Reshaping a nanobody against a tail fiber assembly protein

The target was a tail fiber assembly protein from Oligella urethralis, or possibly one domain of it.

Target sequence: MLSVWKINEKGHLLYGLMLDEKAMLPMEVVLVAPPEEKDGFVLCWETPLNQTDVAFGSEGTGSWGYKEDHRNKDLYLISNGQKYEFGPQFDGVGSIPDWLTTVTPPSEYHSWDVNSQTWTIKSADAARRNNDLATAARSKRNALISESDWTQMPDSPKYNDPDWMAYRQALRDISSQPGFPEYIEWPEVPDA

Its site was an exposed, largely hydrophobic strand and the loop that follows, approached by a 125-residue nanobody.

Starting nanobody: QVQLVESGGGVVQPGRSLRLSCAASGSDFIVYLMGWYRQAPGKQRELVASIDEDDGPINYADSVKGRFTISRDNSKNTMYLQMNSLKPEDTAVYYCYAVFDVGGKPGGKMYDLYWGQGTQVTVSS

The two are predicted to dock like this:
Amino acid sequence: MLSVWKINEKGHLLYGLMLDEKAMLPMEVVLVAPPEEKDGFVLCWETPLNQTDVAFGSEGTGSWGYKEDHRNKDLYLISNGQKYEFGPQFDGVGSIPDWLTTVTPPSEYHSWDVNSQTWTIKSADAARRNNDLATAARSKRNALISESDWTQMPDSPKYNDPDWMAYRQALRDISSQPGFPEYIEWPEVPDA
Amino acid sequence: QVQLVESGGGVVQPGRSLRLSCAASGSDFIVYLMGWYRQAPGKQRELVASIDEDDGPINYADSVKGRFTISRDNSKNTMYLQMNSLKPEDTAVYYCYAVFDVGGKPGGKMYDLYWGQGTQVTVSS
Repeated sequence: MLSVWKINEKGHLLYGLMLDEKAMLPMEVVLVAPPEEKDGFVLCWETPLNQTDVAFGSEGTGSWGYKEDHRNKDLYLISNGQKYEFGPQFDGVGSIPDWLTTVTPPSEYHSWDVNSQTWTIKSADAARRNNDLATAARSKRNALISESDWTQMPDSPKYNDPDWMAYRQALRDISSQPGFPEYIEWPEVPDA
Repeated sequence: QVQLVESGGGVVQPGRSLRLSCAASGSDFIVYLMGWYRQAPGKQRELVASIDEDDGPINYADSVKGRFTISRDNSKNTMYLQMNSLKPEDTAVYYCYAVFDVGGKPGGKMYDLYWGQGTQVTVSS
């Protein structure tokens, strides 16, 4: 019986094979046993593959090496904070390129700071965040006012109801709260 | 002992079809994957198609995509290669292979590989 080690087109170890020593060899096999596996690493055969080579490792023609395995991790583009989808530029095996980070952006408003190697929020980004929060709050306020318009019909049982009048006034005044737009105390909906 | 028996090879005209079969028999085993290699005279052997265990990926060589279809019937331990629109370039000996684990071996990702004896496919006018 002969032991060989099947690799993919990039040299990554897939599995071992036992076959008759007189049998035909499958393509892309290594004849040299790999070293012990290490958590977080992929074993790789470090010699370029070509179409004429059926078996690798005869007469010292290459070696096994370890490459970092990041394929089960979330990586983020430092340029825009979006989650990276593995592809031809980086397939997740090897050292993480400098245009990616393992650090999750805390928010869409954070930018990568190359000097500190961290996500930071700048004053312009904080202002943009507050504008977005204010826009969302005003949209919710407008919806809640609209949903209570029935109380403004003269034939409504709640016409001139002080609780509904106070509720609608608190909604109109939502942007005057001290914590607006980051912390908003929404008025409770009165009894119908 | 595991044995692989191929059938379905022959001589056909270009544009015709053939269906190859590979039946696996033997002791208790779990088939991990099966596939077909081919070797034309004076050329290196090449992987034609492979199919992993149940519902696993199917792979085809670029030269046969859209023309060849691999399938498995696990109830019969048999793999098939439907070969349509055959070309003279498809002329080769076709070998089935199976990768499996026979119980009692040490743990890890170490499997056994067996080859069939090969079946000749000749495409000529």

Numbering runs sequentially along each chain, without an antibody scheme. Every structure and outcome here was computed, and none was measured.

In the starting model, nanobody CDR3 residues K109, Y111 and L113 formed backbone hydrogen bonds with target G16 and M18, like a neighboring strand in a sheet. Framework residues Y37, R45 and W115 covered the target loop from M24 to M27. Each design mutated the baseline, the best nanobody up to that point.

1. With Y32F+L113E, predicted affinity fell sharply. Y32 in CDR1 had rested against target Y15, and L113 in CDR3 against target L17, L19 and P26. The variant could not be placed reliably. Burying a charge among those nonpolar residues was the likely problem, though the mutations were not separated.

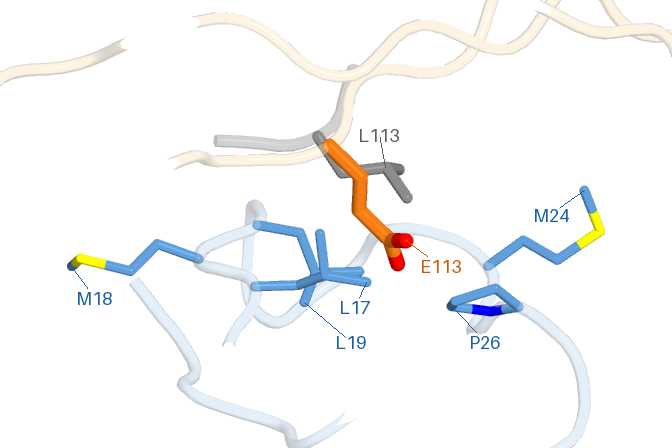
L113E is overlaid on the earlier pose near target L17, L19 and P26, with the old side chain gray, the new one orange and target residues blue. Each close-up shows one of several predicted models, with close polar atoms joined by dashes; the text counts only contacts that most of the models share.

2. K105E+L113M, both in CDR3, left predicted affinity about level. K105 had only grazed target M18, so reversing its charge apparently risked little. Methionine at 113 lost target L19 but kept L17, P26 and the backbone bond to M18, a reasonable nonpolar substitute.

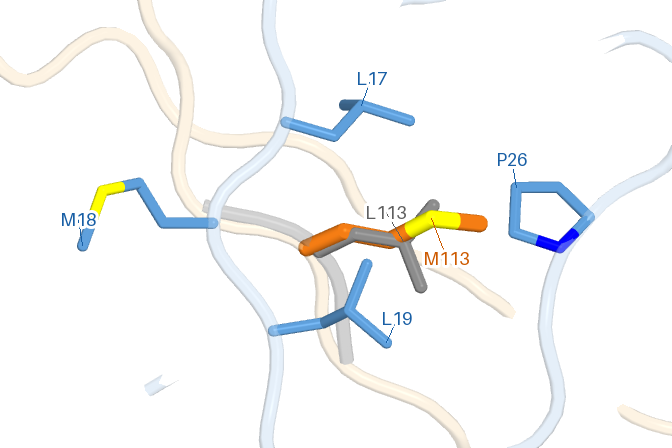
L113M is shown beside target L17, M18, L19 and P26.

3. V99K+K109N brought a steep fall in predicted affinity. In CDR3, V99 had touched target L17, while K109 lay against target Y15 and bonded to G16. No dependable pose emerged. Lysine plausibly suited the greasy surface at L17 poorly, but N109 may have shared the blame.

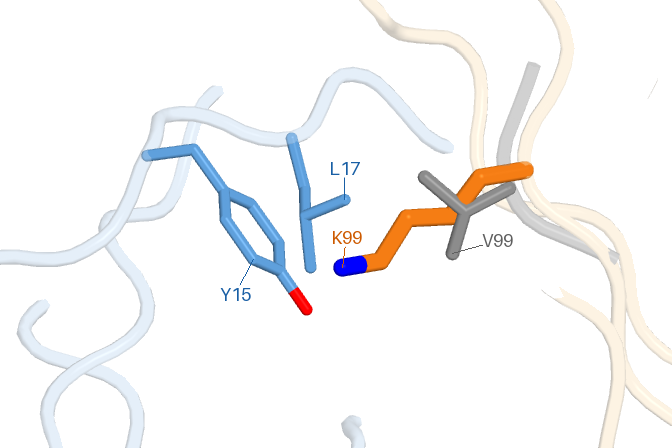
V99K is overlaid on the earlier pose near target Y15 and L17.

4. Y32S+L33Y, in CDR1, lowered predicted affinity. The small serine gave up contact with target Y15, and the new tyrosine leaned on that ring, which L33 had scarcely reached. Moving the aromatic side chain one position along was apparently not an even trade.

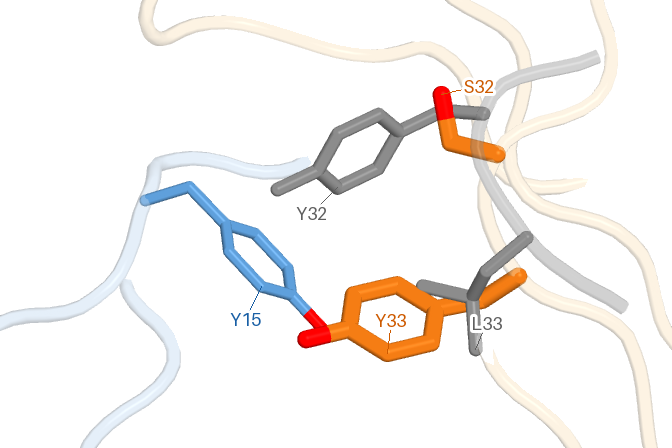
Y32S and L33Y are shown with target Y15.

5. Under Y32S+L33N, predicted affinity held steady. Neither new residue kept a lasting hold on the target, so CDR1's contact with target Y15 seemed dispensable. This design differed from the previous one only at 33, pointing to the bulky tyrosine as the liability there.

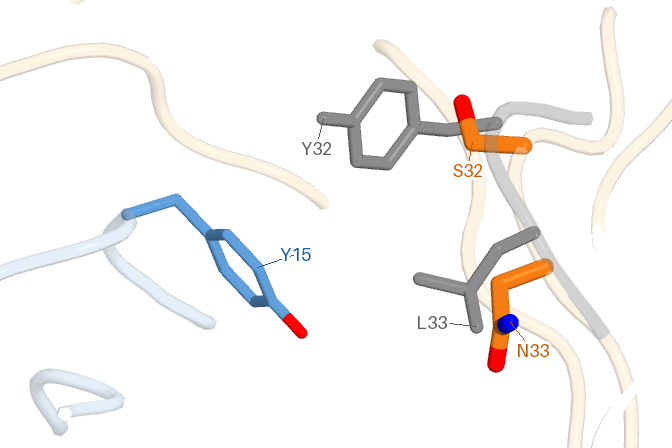
Y32S and L33N appear next to target Y15.

6. V99L+G107S raised predicted affinity and became the baseline. Leucine, one carbon longer than valine, kept target L17 and also reached Y15. S107, further along CDR3, made no stable contact. Fuller hydrophobic packing at 99 was the likelier explanation, although the mutations arrived together.

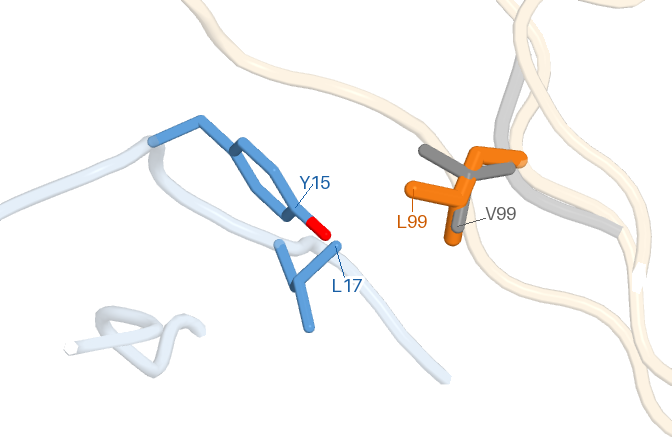
V99L is shown with target Y15 and L17.

7. Predicted affinity fell heavily with L99P+D112Q. Proline lost target Y15 and hardly reached L17, and framework Y37 and W115 slipped off target P26. Glutamine at 112, in CDR3, did settle against target M1. Proline's short ring and missing backbone NH may have disturbed the base of CDR3.

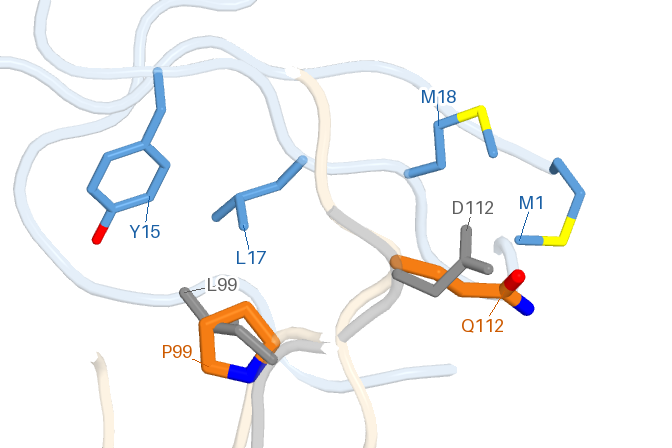
L99P and D112Q are shown among target M1, Y15, L17 and M18.

8. Y111F+D112Q made no real difference to predicted affinity. Phenylalanine preserved the contact with target Y15 and the backbone bonds to G16 and M18, so the hydroxyl looked unnecessary. Q112, like the aspartate, only brushed target M1 and M18. Its harmlessness here implicated proline in design 7.

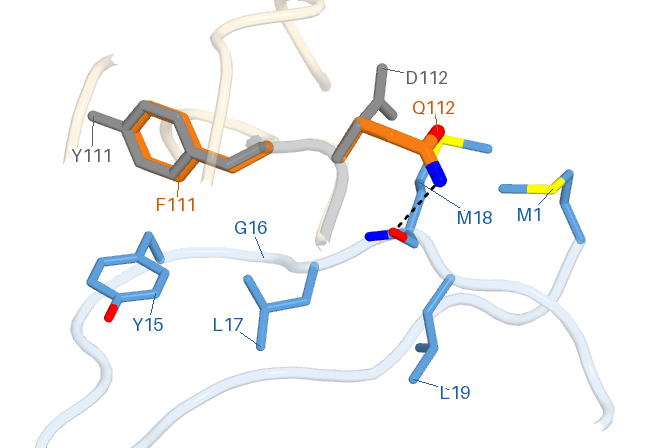
Y111F and D112Q sit alongside target M1 and the strand from Y15 to L19.

9. For G108Y+D112M, predicted affinity rose, and both joined the baseline. Where glycine had just skimmed target E37, tyrosine nestled against target W5, L13 and Y15. Methionine replaced a charge with a flexible nonpolar chain touching target M1 and M18. Nanobody K105 and S107 also engaged target E37, the serine through hydrogen bonds. Either mutation, or both, could have driven the gain.

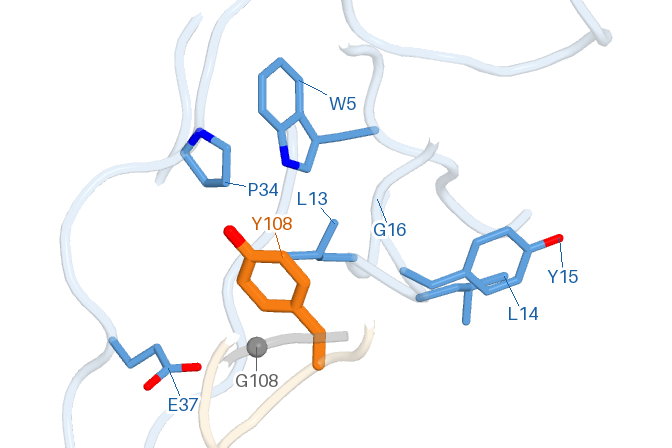
G108Y is shown near target W5, L13, Y15 and E37.

10. K109P+L113M scarcely moved predicted affinity. Proline added contact with target Y15 and kept the backbone bond to G16, presumably through its carbonyl, which proline still offers. M113 again let go of target L19. The baseline stayed unchanged.

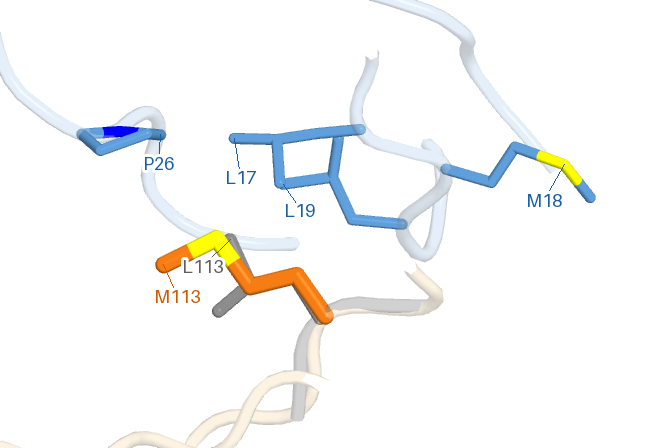
L113M is drawn against target L17, M18, L19 and P26.

11. After V102I+Y111F, predicted affinity was much the same. The longer isoleucine turned a glancing CDR3 contact with target M18 into a firmer one, and F111 reproduced tyrosine's interactions. This small addition of nonpolar contact brought no evident benefit.

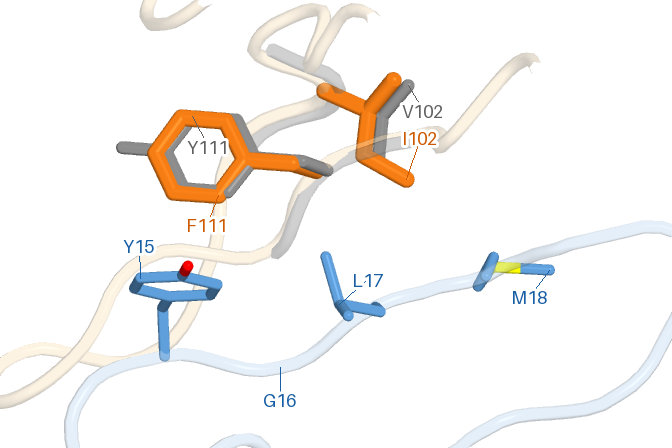
V102I and Y111F are shown along target Y15 to M18.

12. M110W+Y111F produced neither a rise nor a fall in predicted affinity. M110 in CDR3 had covered target G16 and M18, and the broad tryptophan extended this to S3, W5 and L17. Nanobody Y108 gained a hydrogen bond to target W5, but K105 and S107 loosened their grip on target E37, perhaps cancelling the gains.

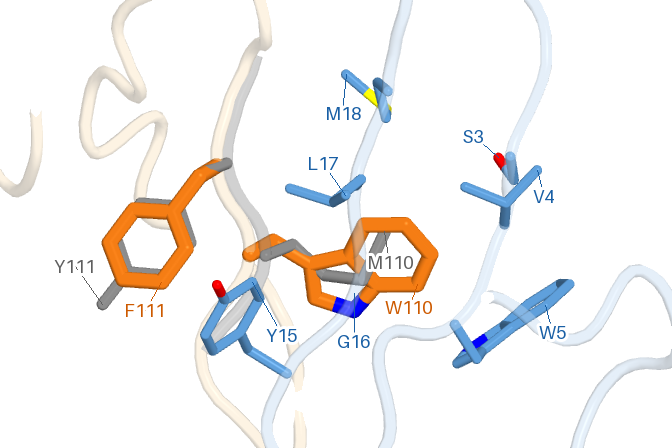
M110W and Y111F are shown with target S3, W5 and Y15 to M18.

13. Y108H+Y111P sent predicted affinity far down. Histidine held none of tyrosine's contacts with target W5, L13 and Y15, and the nanobody's links to target E37 vanished. P111 lost target Y15 and the backbone bond to G16. Proline cannot donate a backbone hydrogen bond, so it probably disrupted the strand pairing, though histidine may have contributed.

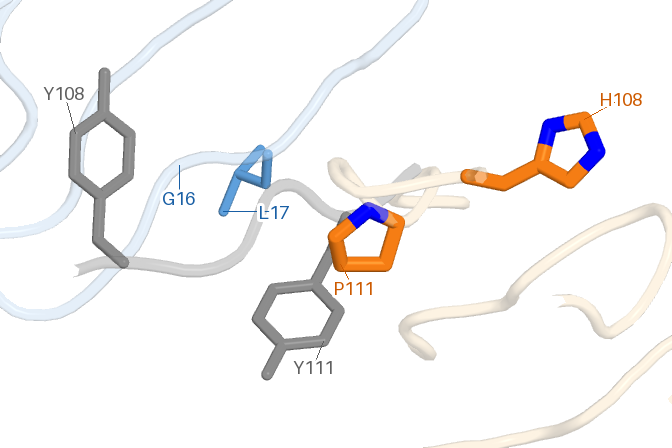
Y108H and Y111P appear near target G16 and L17, with the old binder overlaid on the new pose.

14. With M110W+L113M, predicted affinity stayed flat. Tryptophan again spread to target S3, W5 and L17, while contacts with target E37 thinned. M113 lost target L19, and nanobody Y108 left target Y15 while bonding to W5. The larger ring seemed to redistribute contacts without improving the fit.

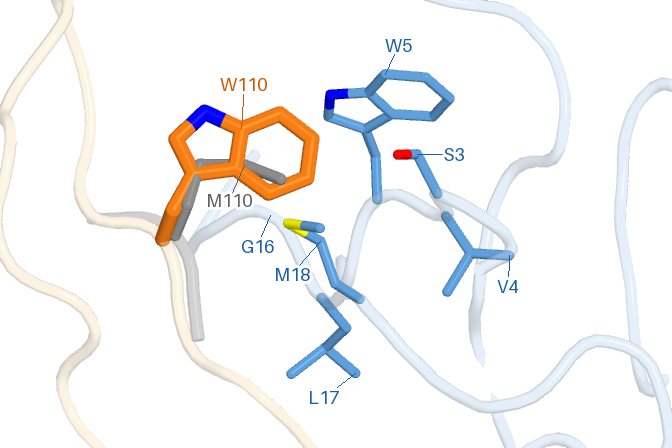
M110W is shown between target S3 to W5 and G16 to M18.

15. P106S+K109P gave essentially the baseline's predicted affinity. Serine hydrogen-bonded to target E37, which P106 in CDR3 had only grazed, and P109 again met target Y15. An exposed hydrogen bond competes with water, which may explain the lack of gain.

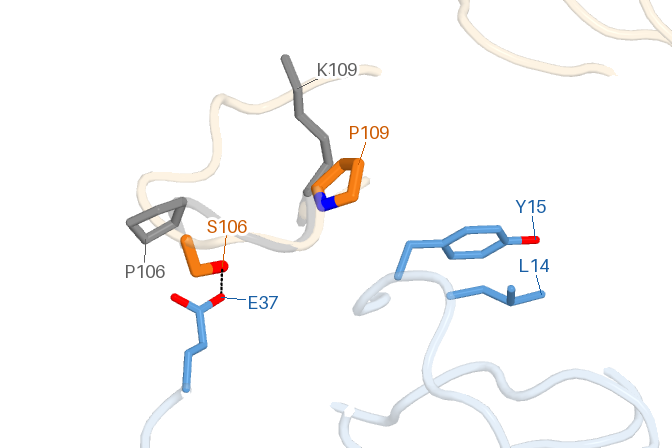
P106S and K109P are shown near target L14, Y15 and E37.

16. Predicted affinity showed little response to Y108I+L113F. Isoleucine kept target L13 but traded W5 and Y15 for P34 and E37, while nanobody K105 and S107 released target E37. F113 retained all of leucine's partners. Position 108 apparently did not require an aromatic ring, and 113 had room for one.

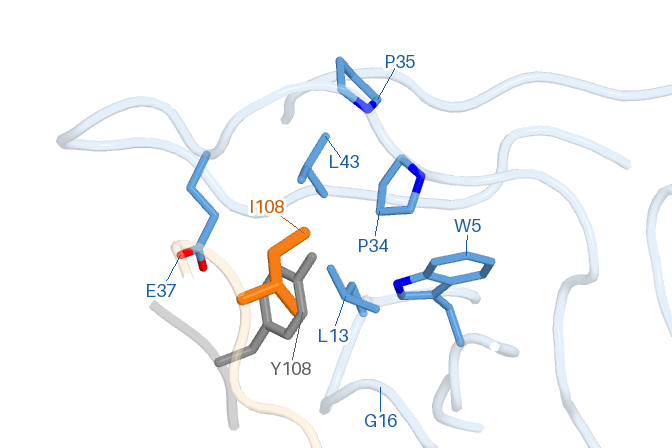
Y108I is shown among target W5, L13, P34 and E37.

17. L99I+S107N reduced predicted affinity. Isoleucine, branched near the backbone like the original valine, touched target L17 but missed Y15. Asparagine lay against target E36 and E37 without serine's hydrogen bonds. Since design 16 had tolerated losing those bonds, the reduced reach at 99 was the stronger suspect.

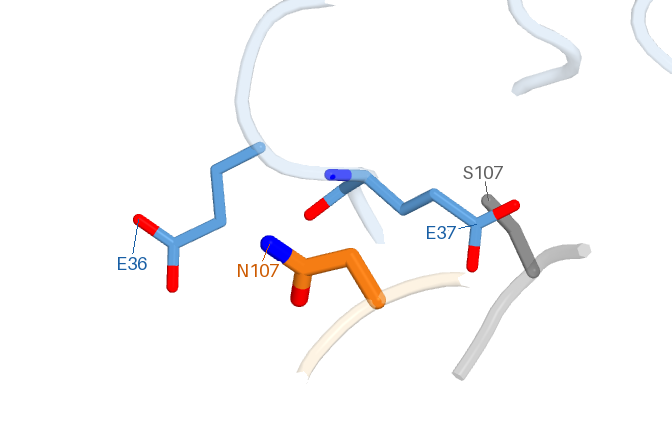
S107N appears near target E36 and E37, with the old binder overlaid on the new pose.

18. K105N+Y108T left predicted affinity roughly where it was. N105 lost lysine's contact with target E37. Threonine gave up target W5 but kept L13 and Y15, and hydrogen-bonded to E37 as nanobody S107 stopped doing so. The CDR3 tip seemed able to meet this patch in several ways.

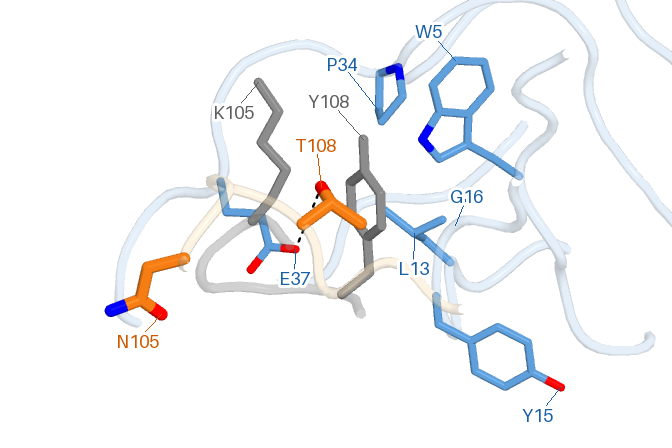
K105N and Y108T appear near target W5, L13, Y15 and E37, with the old binder overlaid on the new pose.

The best overall was design 9, carrying V99L+G107S+G108Y+D112M. Its predicted affinity exceeded the starting nanobody's, and its modelled interface was moderately confident.

Final nanobody: QVQLVESGGGVVQPGRSLRLSCAASGSDFIVYLMGWYRQAPGKQRELVASIDEDDGPINYADSVKGRFTISRDNSKNTMYLQMNSLKPEDTAVYYCYALFDVGGKPSYKMYMLYWGQGTQVTVSS

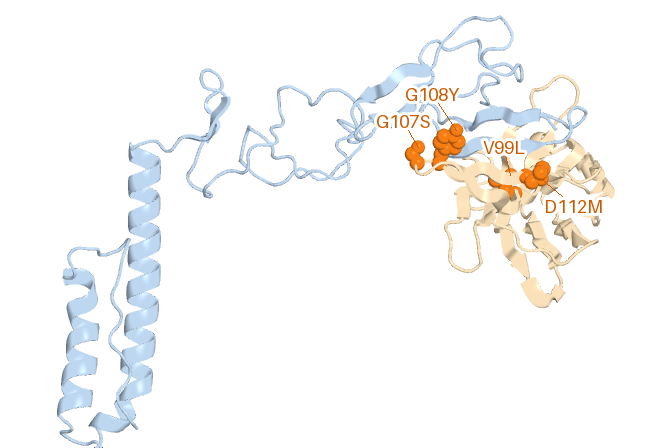
The whole final complex shows the target in pale blue and the nanobody in pale orange, with side chains that differ from the start as orange spheres.

For this target, the predictions favored a CDR3 whose backbone at 109, 111 and 113 paired with target G16 and M18, while framework Y37, R45 and W115 covered the target loop at M24 to P26. Around that pairing they favored nonpolar side chains: leucine at 99 to span target Y15 and L17, tyrosine or phenylalanine at 111, and leucine, methionine or phenylalanine at 113. Methionine at 112 and tyrosine at 108 helped as a pair, though isoleucine or threonine also served at 108, both keeping contact with target L13. Extra bulk at 110 and extra bonding to target E37 brought no clear gain. The predictions argued against tyrosine at 33 and, with the caution that these mutations came in pairs, against lysine or isoleucine at 99, glutamate at 113, and proline at 99 or 111.